# Mutating a minibinder against CATRA-Associated Small Protein

The target was the CATRA-Associated Small Protein domain-containing protein from Amycolatopsis.

Target sequence: MTVLDPATTADALDVLAEIPLWTLAPAQWDAVTRDLGVLTDAVRYKETGDARAAVDRLLLAEPSRVTPIGAEPAVPAPPPVRERIALLVHALLGDGGDRRATGTR

Starting binder: NKNKKKKKIKKKYIIIQLIELISLLEELAENIEELREAIEEAKESAKKGGSKKEIEEDYRKIHRIYMKIKKDIKEIRQILDQLKKILKT

Computed backbone of the complex, before any changes:
């Protein structure tokens, strides 16, 4: 097992795979960056609750169908976000190699 | 003329936001029903002695539907906030 429960790990991997496809305003990317940092720390320090909360906030950060008046232009994931995602995915899959889960999806 | 055009654009935008709000409310209702059904399925699995894996999958499904509902509520709030800004003019 990663230091996380299987459900949180699966949801983390799901959202981490989606974030590179997102376009968000720069301020929204700042929030995503903070939550990725929280997730990174939660994985490192085995804080399951913090990891679950960070994953849930990232799930909610998905680009909205509602575009506010005067919104700044949405841009793709900045390089630091892409780098952090790569590190997180590697960490989660490295732990996942010890999982007892079958190959069923 | 200029003021008349601004009022027409404002009214059009309000109508578009209200139509989107209706769509989100319908989606929210659909997700609430999906949540109810997922809870019923989880209860039936528990009564029949489902495996640990089946129970975990039931919980994950329920949690993901709950997250869809939270997303719908977030977007509804965004529309309401925009409407409040427009009505302050």
């Amino acid at each position: 097992m990663t230091v996380l429960d299987p459900a949180t790990t699966a949801d983390a991997l799901d959202v981490l795979a989606e974030i590179p496809l997102w376009t968000l305003a720069p301020a929204q990317w700042d929030a995503v960056t903070r939550d990725l940092g929280v997730l990174t720390d939660a994985v490192r320090y085995k804080e399951t609750g913090d990891a679950r909360a960070a994953v849930d906030r990232l799930l909610l950060a998905e680009p909205s169908r509602v575009t506010p008046i005067g919104a700044e232009p949405a841009v793709p994931a900045p390089p630091p976000v892409r780098e952090r995602i790569a590190l997180l995915v590697h960490a989660l899959l490295g732990d996942g190699g010890d999982r007892r889960a079958t190959g069923t999806r | 003329n200029k003021n008349k055009k601004k009022k027409k654009i404002k009214k059009k935008y309000i109508i578009i936001q209200l139509i989107e709000l209706i769509s989100l409310l319908e989606e929210l209702a659909e997700n609430i029903e999906e949540l109810r059904e997922a809870i019923e399925e989880a209860k039936e699995s528990a009564k029949k002695g489902g495996s640990k894996k089946e129970i975990e999958e039931d919980y994950r499904k329920i949690h993901r539907i709950y997250m869809k509902i939270k997303k719908d509520i977030k977007e509804i709030r965004q529309i309401l906030d925009q409407l409040k800004k427009i009505l302050k003019t």

All structures and outcomes here were computed, not measured, so they are plausible but untested predictions.

## Trial 1: E20→P/E27→A/E75→A/Q78→A

Binder E27 and E75 formed salt bridges with target loop residue R65, which E20 grazed, while Q78 hydrogen-bonded to target S64. The variant ranked far worse than the start and had no reliable pose. Lost charge pairing and a proline in the first helix were both plausible causes.

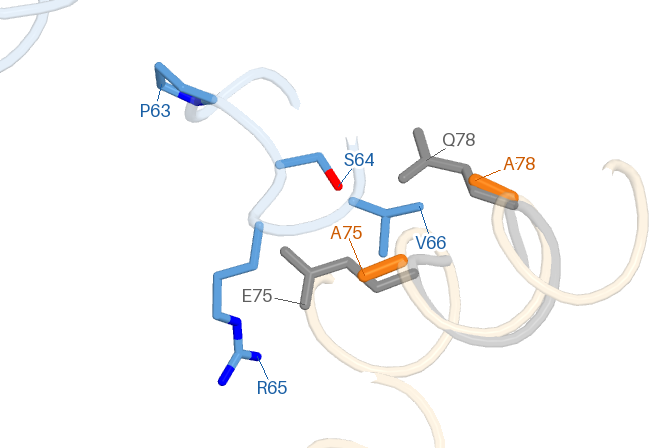
E75→A/Q78→A overlaid on the earlier pose near target S64, R65 and V66, with old side chains gray, new ones orange and target residues blue. Only one of the repeated predictions is pictured each time, with dashes for its possible hydrogen bonds; the text follows the consensus of the predictions, so the two can differ.

## Trial 2: K71→Q/E75→L

On the binder's second helix, K71 paired with target E62, and E75 with target R65. Replacing them was computed to be highly unfavorable. The binder could not be placed with confidence, suggesting that complementary charges helped position it along this loop.

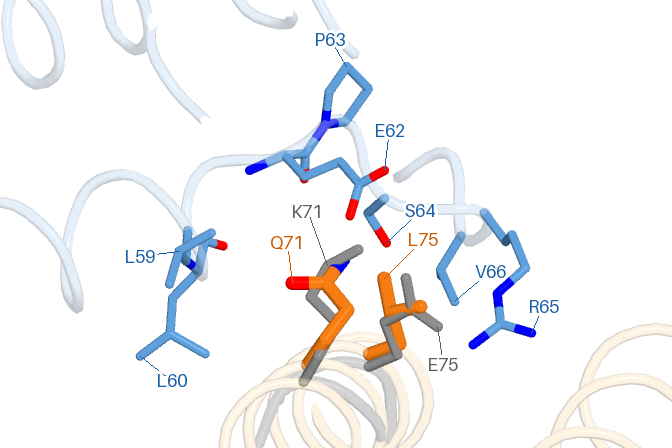
K71→Q/E75→L overlaid on the earlier pose near target E62 and R65.

## Trial 3: Y13→I/R60→N

Binder Y13 rested against target I69, while R60 formed salt bridges with target helix residues D11 and D14. This was a much poorer predicted binder, with no dependable pose. Asparagine lacks arginine's reach and charge, though losing the tyrosine may also have mattered.

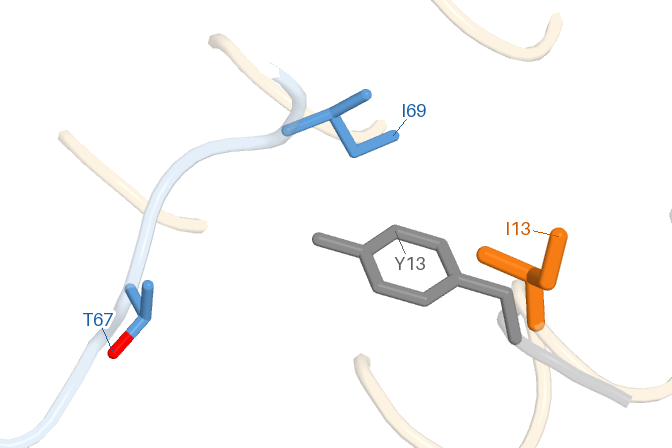
Y13→I overlaid on the earlier pose near target T67 and I69.

## Trial 4: E27→D/Q78→E

Binder E27 paired with target R65, and Q78 touched target S64 and V66. The variant ranked better and became the working design.

Both replacements kept those contacts. Elsewhere, binder R64 reached target L59, and K71 gained hydrogen bonds to the backbone of target E62 and P63. The second helix may have settled more snugly, but neither mutation could be credited alone.

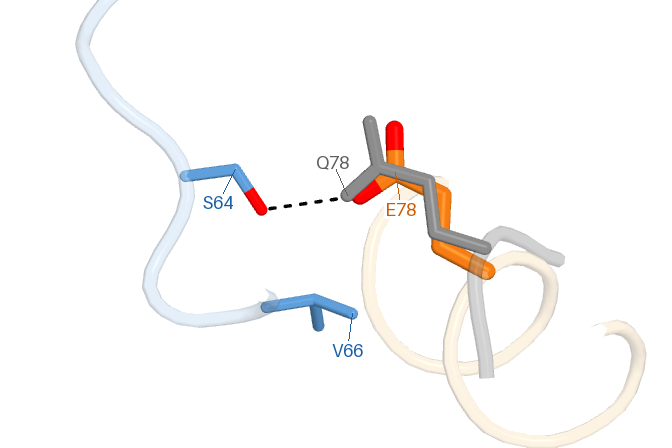
Q78→E beside target S64 and V66.

## Trial 5: D27→S/E75→T

Binder D27 and E75 both paired with target R65, and E75 also hydrogen-bonded to its backbone. The mutations were predicted to be deleterious. S27 made no lasting contact, and T75 only brushed target S64. Short, neutral side chains apparently could not replace the acids around the arginine.

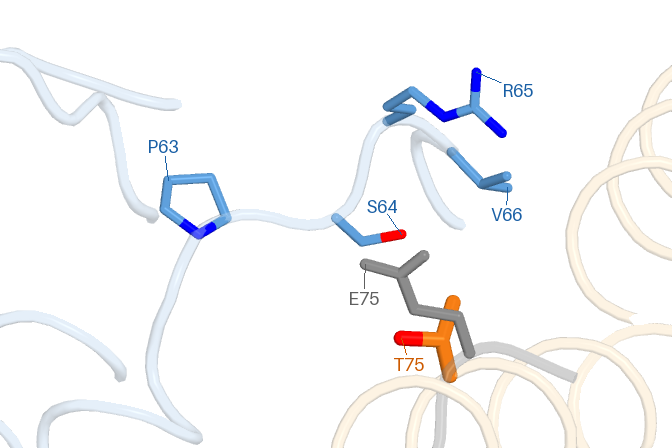
E75→T beside target S64, R65 and V66.

## Trial 6: Y13→E/E20→H/K71→G/Q82→R

Binder Y13 and Q82 contacted the target's T67–I69 stretch, while E20 and K71 paired with target R65 and E62, respectively. The combination ranked far worse, and no trustworthy pose emerged. It probably disturbed too much of the loop contact, and glycine may have loosened the helix.

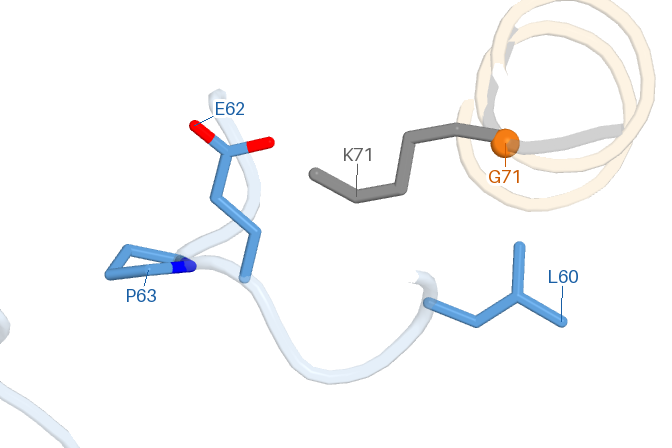
K71→G overlaid on the earlier pose near target L60, E62 and P63.

## Trial 7: E20→S/K70→E/K71→D/E78→P

These binder residues touched target R65, L60, E62 and S64, respectively. The set was computed to be strongly unfavorable, leaving the binder's placement uncertain. The new acids may have repelled target E62, and proline may have distorted the second helix.

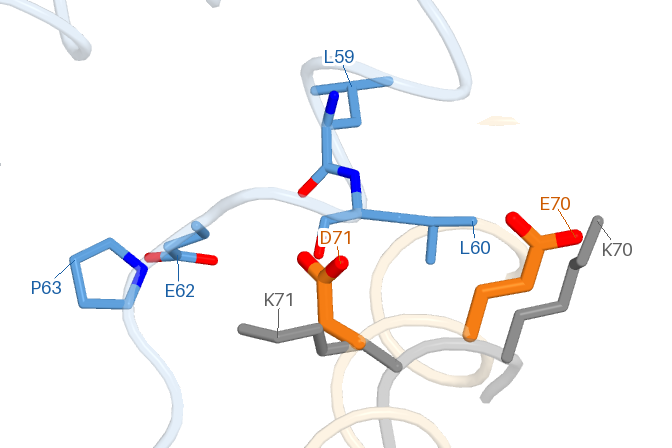
K70→E/K71→D overlaid on the earlier pose near target L60 and E62.

## Trial 8: R60→Q/I79→A

Binder R60 lay across target A7 and A10 and paired with D11 and D14, while I79 touched target V66. The result was a poorer predicted binder. A79 still reached V66, but Q60 retained only A7, making the lost salt bridges the likelier cause.

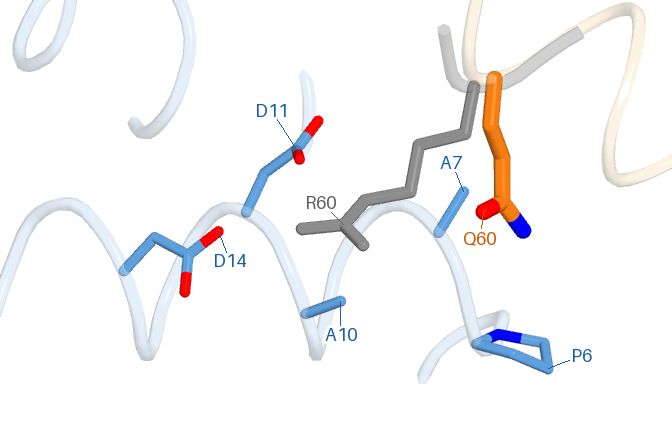
R60→Q beside target A7, A10, D11 and D14.

## Trial 9: Y13→D/M67→I

Binder Y13 touched target I69 and the T67 backbone, and M67 sat against target helix residues D56, L59 and L60. Predicted to be beneficial, the pair was carried forward.

I67 kept methionine's partners, whereas D13 had no stable contact. The less flexible isoleucine might suit this leucine patch, but the contacts did not explain the gain.

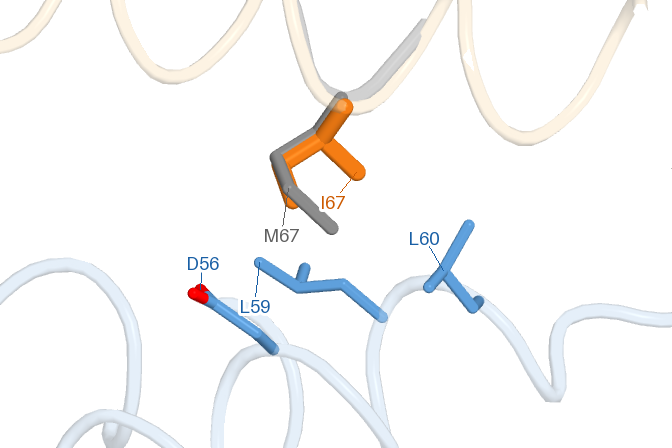
M67→I beside target D56, L59 and L60.

## Trial 10: K74→G/I86→M

Binder K74 hydrogen-bonded to the backbone of target L60, and I86 had no consistent partner. The mutations were predicted to be about neutral, so the working design stayed.

G74 lost contact, and M86 skimmed target I69. Binder K71 took over the bond to the L60 backbone, perhaps making K74 dispensable.

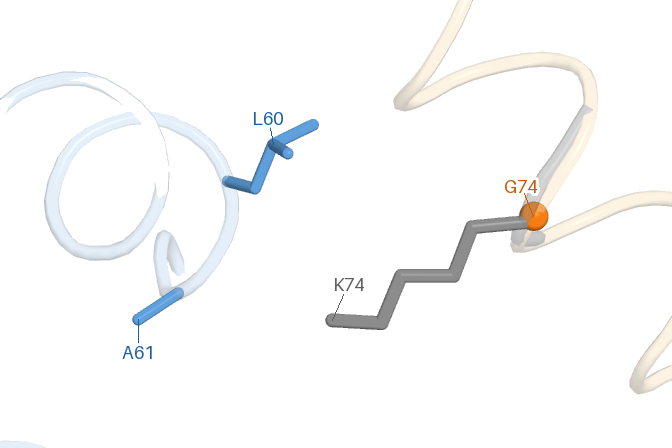
K74→G beside target L60 and A61.

## Trial 11: L24→S/K71→V

Binder L24 leaned on target R65, while K71 paired with target E62 and hydrogen-bonded to the P63 backbone. This variant ranked far worse.

S24 scarcely reached R65. V71 touched target L60 and E62 but made no polar bonds. Nonpolar contact probably could not replace the lysine's amino group, and poorer support for R65 may have added to the loss.

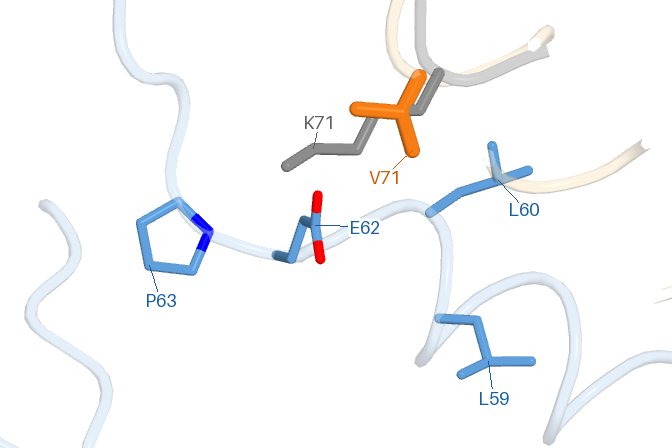
K71→V beside target L60, E62 and P63.

## Trial 12: R60→Q/I67→F/E75→Q/I86→V

Binder R60 paired with target D11 and D14, and E75 with target R65. I67 covered target L59 and L60, while I86 lacked a regular partner. The set was predicted to be severely deleterious and gave no convincing pose. Lost charges were a likely cause, possibly compounded by phenylalanine's bulk.

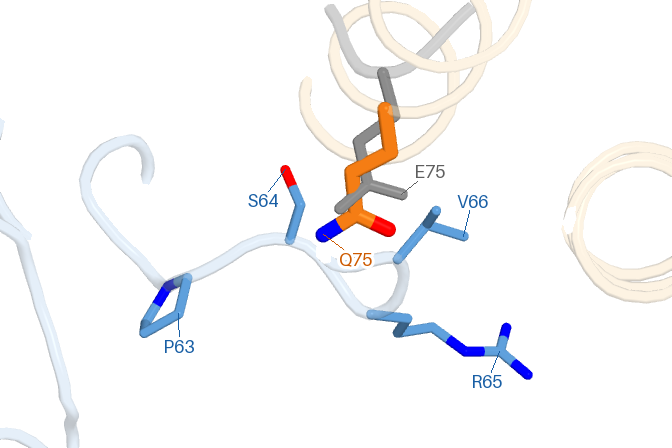
E75→Q beside target S64, R65 and V66.

## Trial 13: K74→L/I79→A

Binder K74 hydrogen-bonded to the target's L60 backbone, and I79 lay against target V66. The pair was computed to be favorable and entered the working design.

L74 now nestled against L60, binder K71 picked up the backbone bond, and A79 only grazed V66. Added hydrophobic contact at position 74 was a plausible reason, since the glycine variant had shown a similar K71 shift without a gain. Neither mutation was tested alone, however.

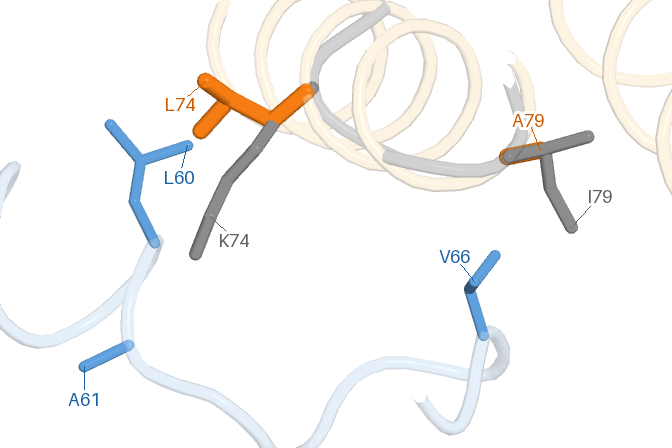
K74→L/I79→A beside target L60, A61 and V66.

## Trial 14: E20→L/D72→P

Binder E20 touched target V66, and D72 formed a salt bridge with target R65. Mutating them produced a much poorer predicted binder.

L20 contacted R65 and V66, but P72 hardly met R65, and the distant binder R60 lost its salt bridges to target D11 and D14. Proline may have bent the second helix as well as removing a useful charge.

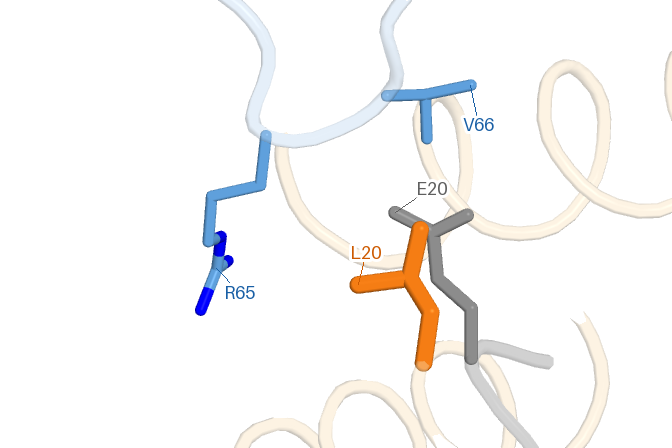
E20→L beside target R65 and V66.

## Trial 15: Q17→L/S45→D/K68→A/E75→D

Of these binder residues, only E75 consistently touched the target, at S64 and R65. The variant ranked better and became the working design.

D75 preserved the salt bridge and backbone hydrogen bond to R65. Binder L17 and D13 met target I69, and E20 gained hydrogen bonds to target T67. A fuller grip on the loop may explain the gain, although the individual contributions were unresolved. D45 and A68 made no persistent contact.

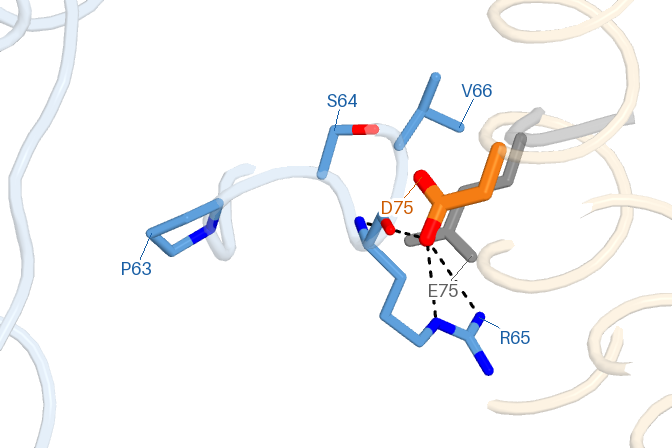
E75→D beside target S64, R65 and V66.

## Trial 16: E20→L/I67→R/K71→Y/D72→Y

Binder E20 hydrogen-bonded to target T67, I67 covered the leucine patch, K71 held the backbone of target L60 and E62, and D72 paired with target R65. The combination was computed to be very unfavorable, with no well-defined pose. It probably put charge against a hydrophobic surface while stripping out polar bonds.

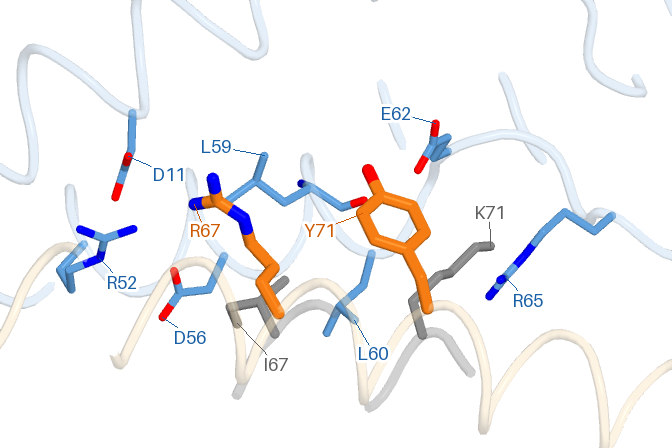
I67→R/K71→Y overlaid on the earlier pose near target D56, L59, L60 and E62.

## Trial 17: R60→N/K71→V

Binder R60 paired with target D11 and D14, and K71 hydrogen-bonded to the target backbone at L60 and E62. The variant ranked worse.

N60 touched only target A7, V71 kept its neighbors without the hydrogen bonds, and binder I67 slipped off target L60. Both mutated positions seemed to prefer long, positive side chains.

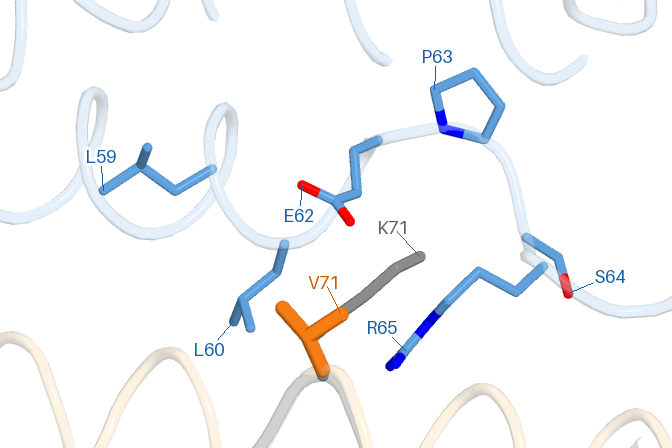
K71→V beside target L60, E62 and P63.

## Trial 18: E20→Q/H63→R/R64→K/Q82→L

Binder E20 hydrogen-bonded to target T67, H63 to target D56, and Q82 to the target backbone at T67 and I69. Binder R64 paired with target D11 and D14. Together, the mutations were predicted to be deleterious.

Q20 kept its contacts, so the other changes were likelier causes. R63 sat near the like-charged target R52, K64 retained only D14, and L82 lost the backbone bonds.

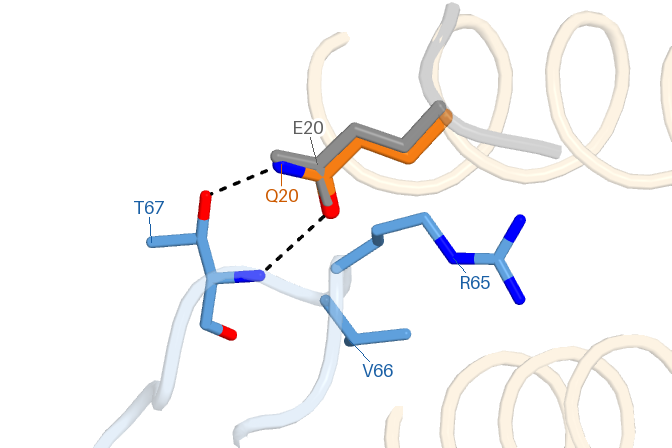
E20→Q beside target R65, V66 and T67.

## The final design and what this target wants

The best design came from trial 15 and ranked far better than the start, with a confidently predicted interface. It carried Y13→D/Q17→L/E27→D/S45→D/M67→I/K68→A/K74→L/E75→D/Q78→E/I79→A.

Final binder: NKNKKKKKIKKKDIIILLIELISLLEDLAENIEELREAIEEAKEDAKKGGSKKEIEEDYRKIHRIYIAIKKDILDIREALDQLKKILKT

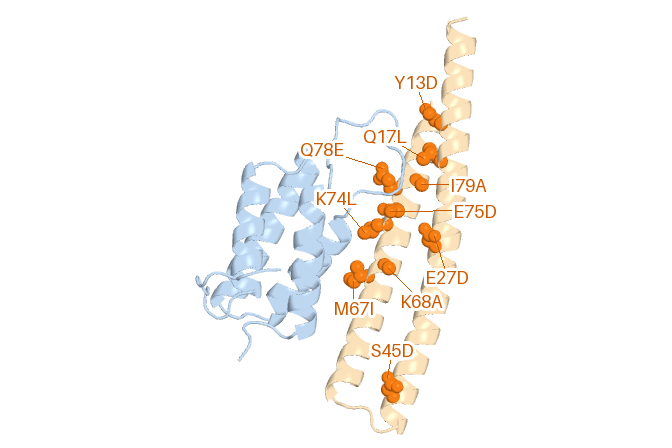
The final complex, with the target pale blue, the binder pale orange and side chains that differ from the start as orange spheres.

Because mutations always came in groups, the preferences at each position are inferences. The predictions favored arginines at binder positions 60 and 64 facing target D11 and D14, acids at 27, 72 and 75 around target R65, and lysine at 71 to reach the target backbone near E62.

They also favored aliphatic side chains at binder 67 and 74 against the target's L59/L60 patch, at 17 against target I69, and at 24 against target R65. Hydrogen-bonding groups suited binder 20 and 82 along the target's T67–I69 stretch, and 63 opposite target D56.

The predictions argued against neutralizing the charged anchors, placing proline in either helix, putting bulk or charge at binder 67, and bringing a positive side chain close to target R52.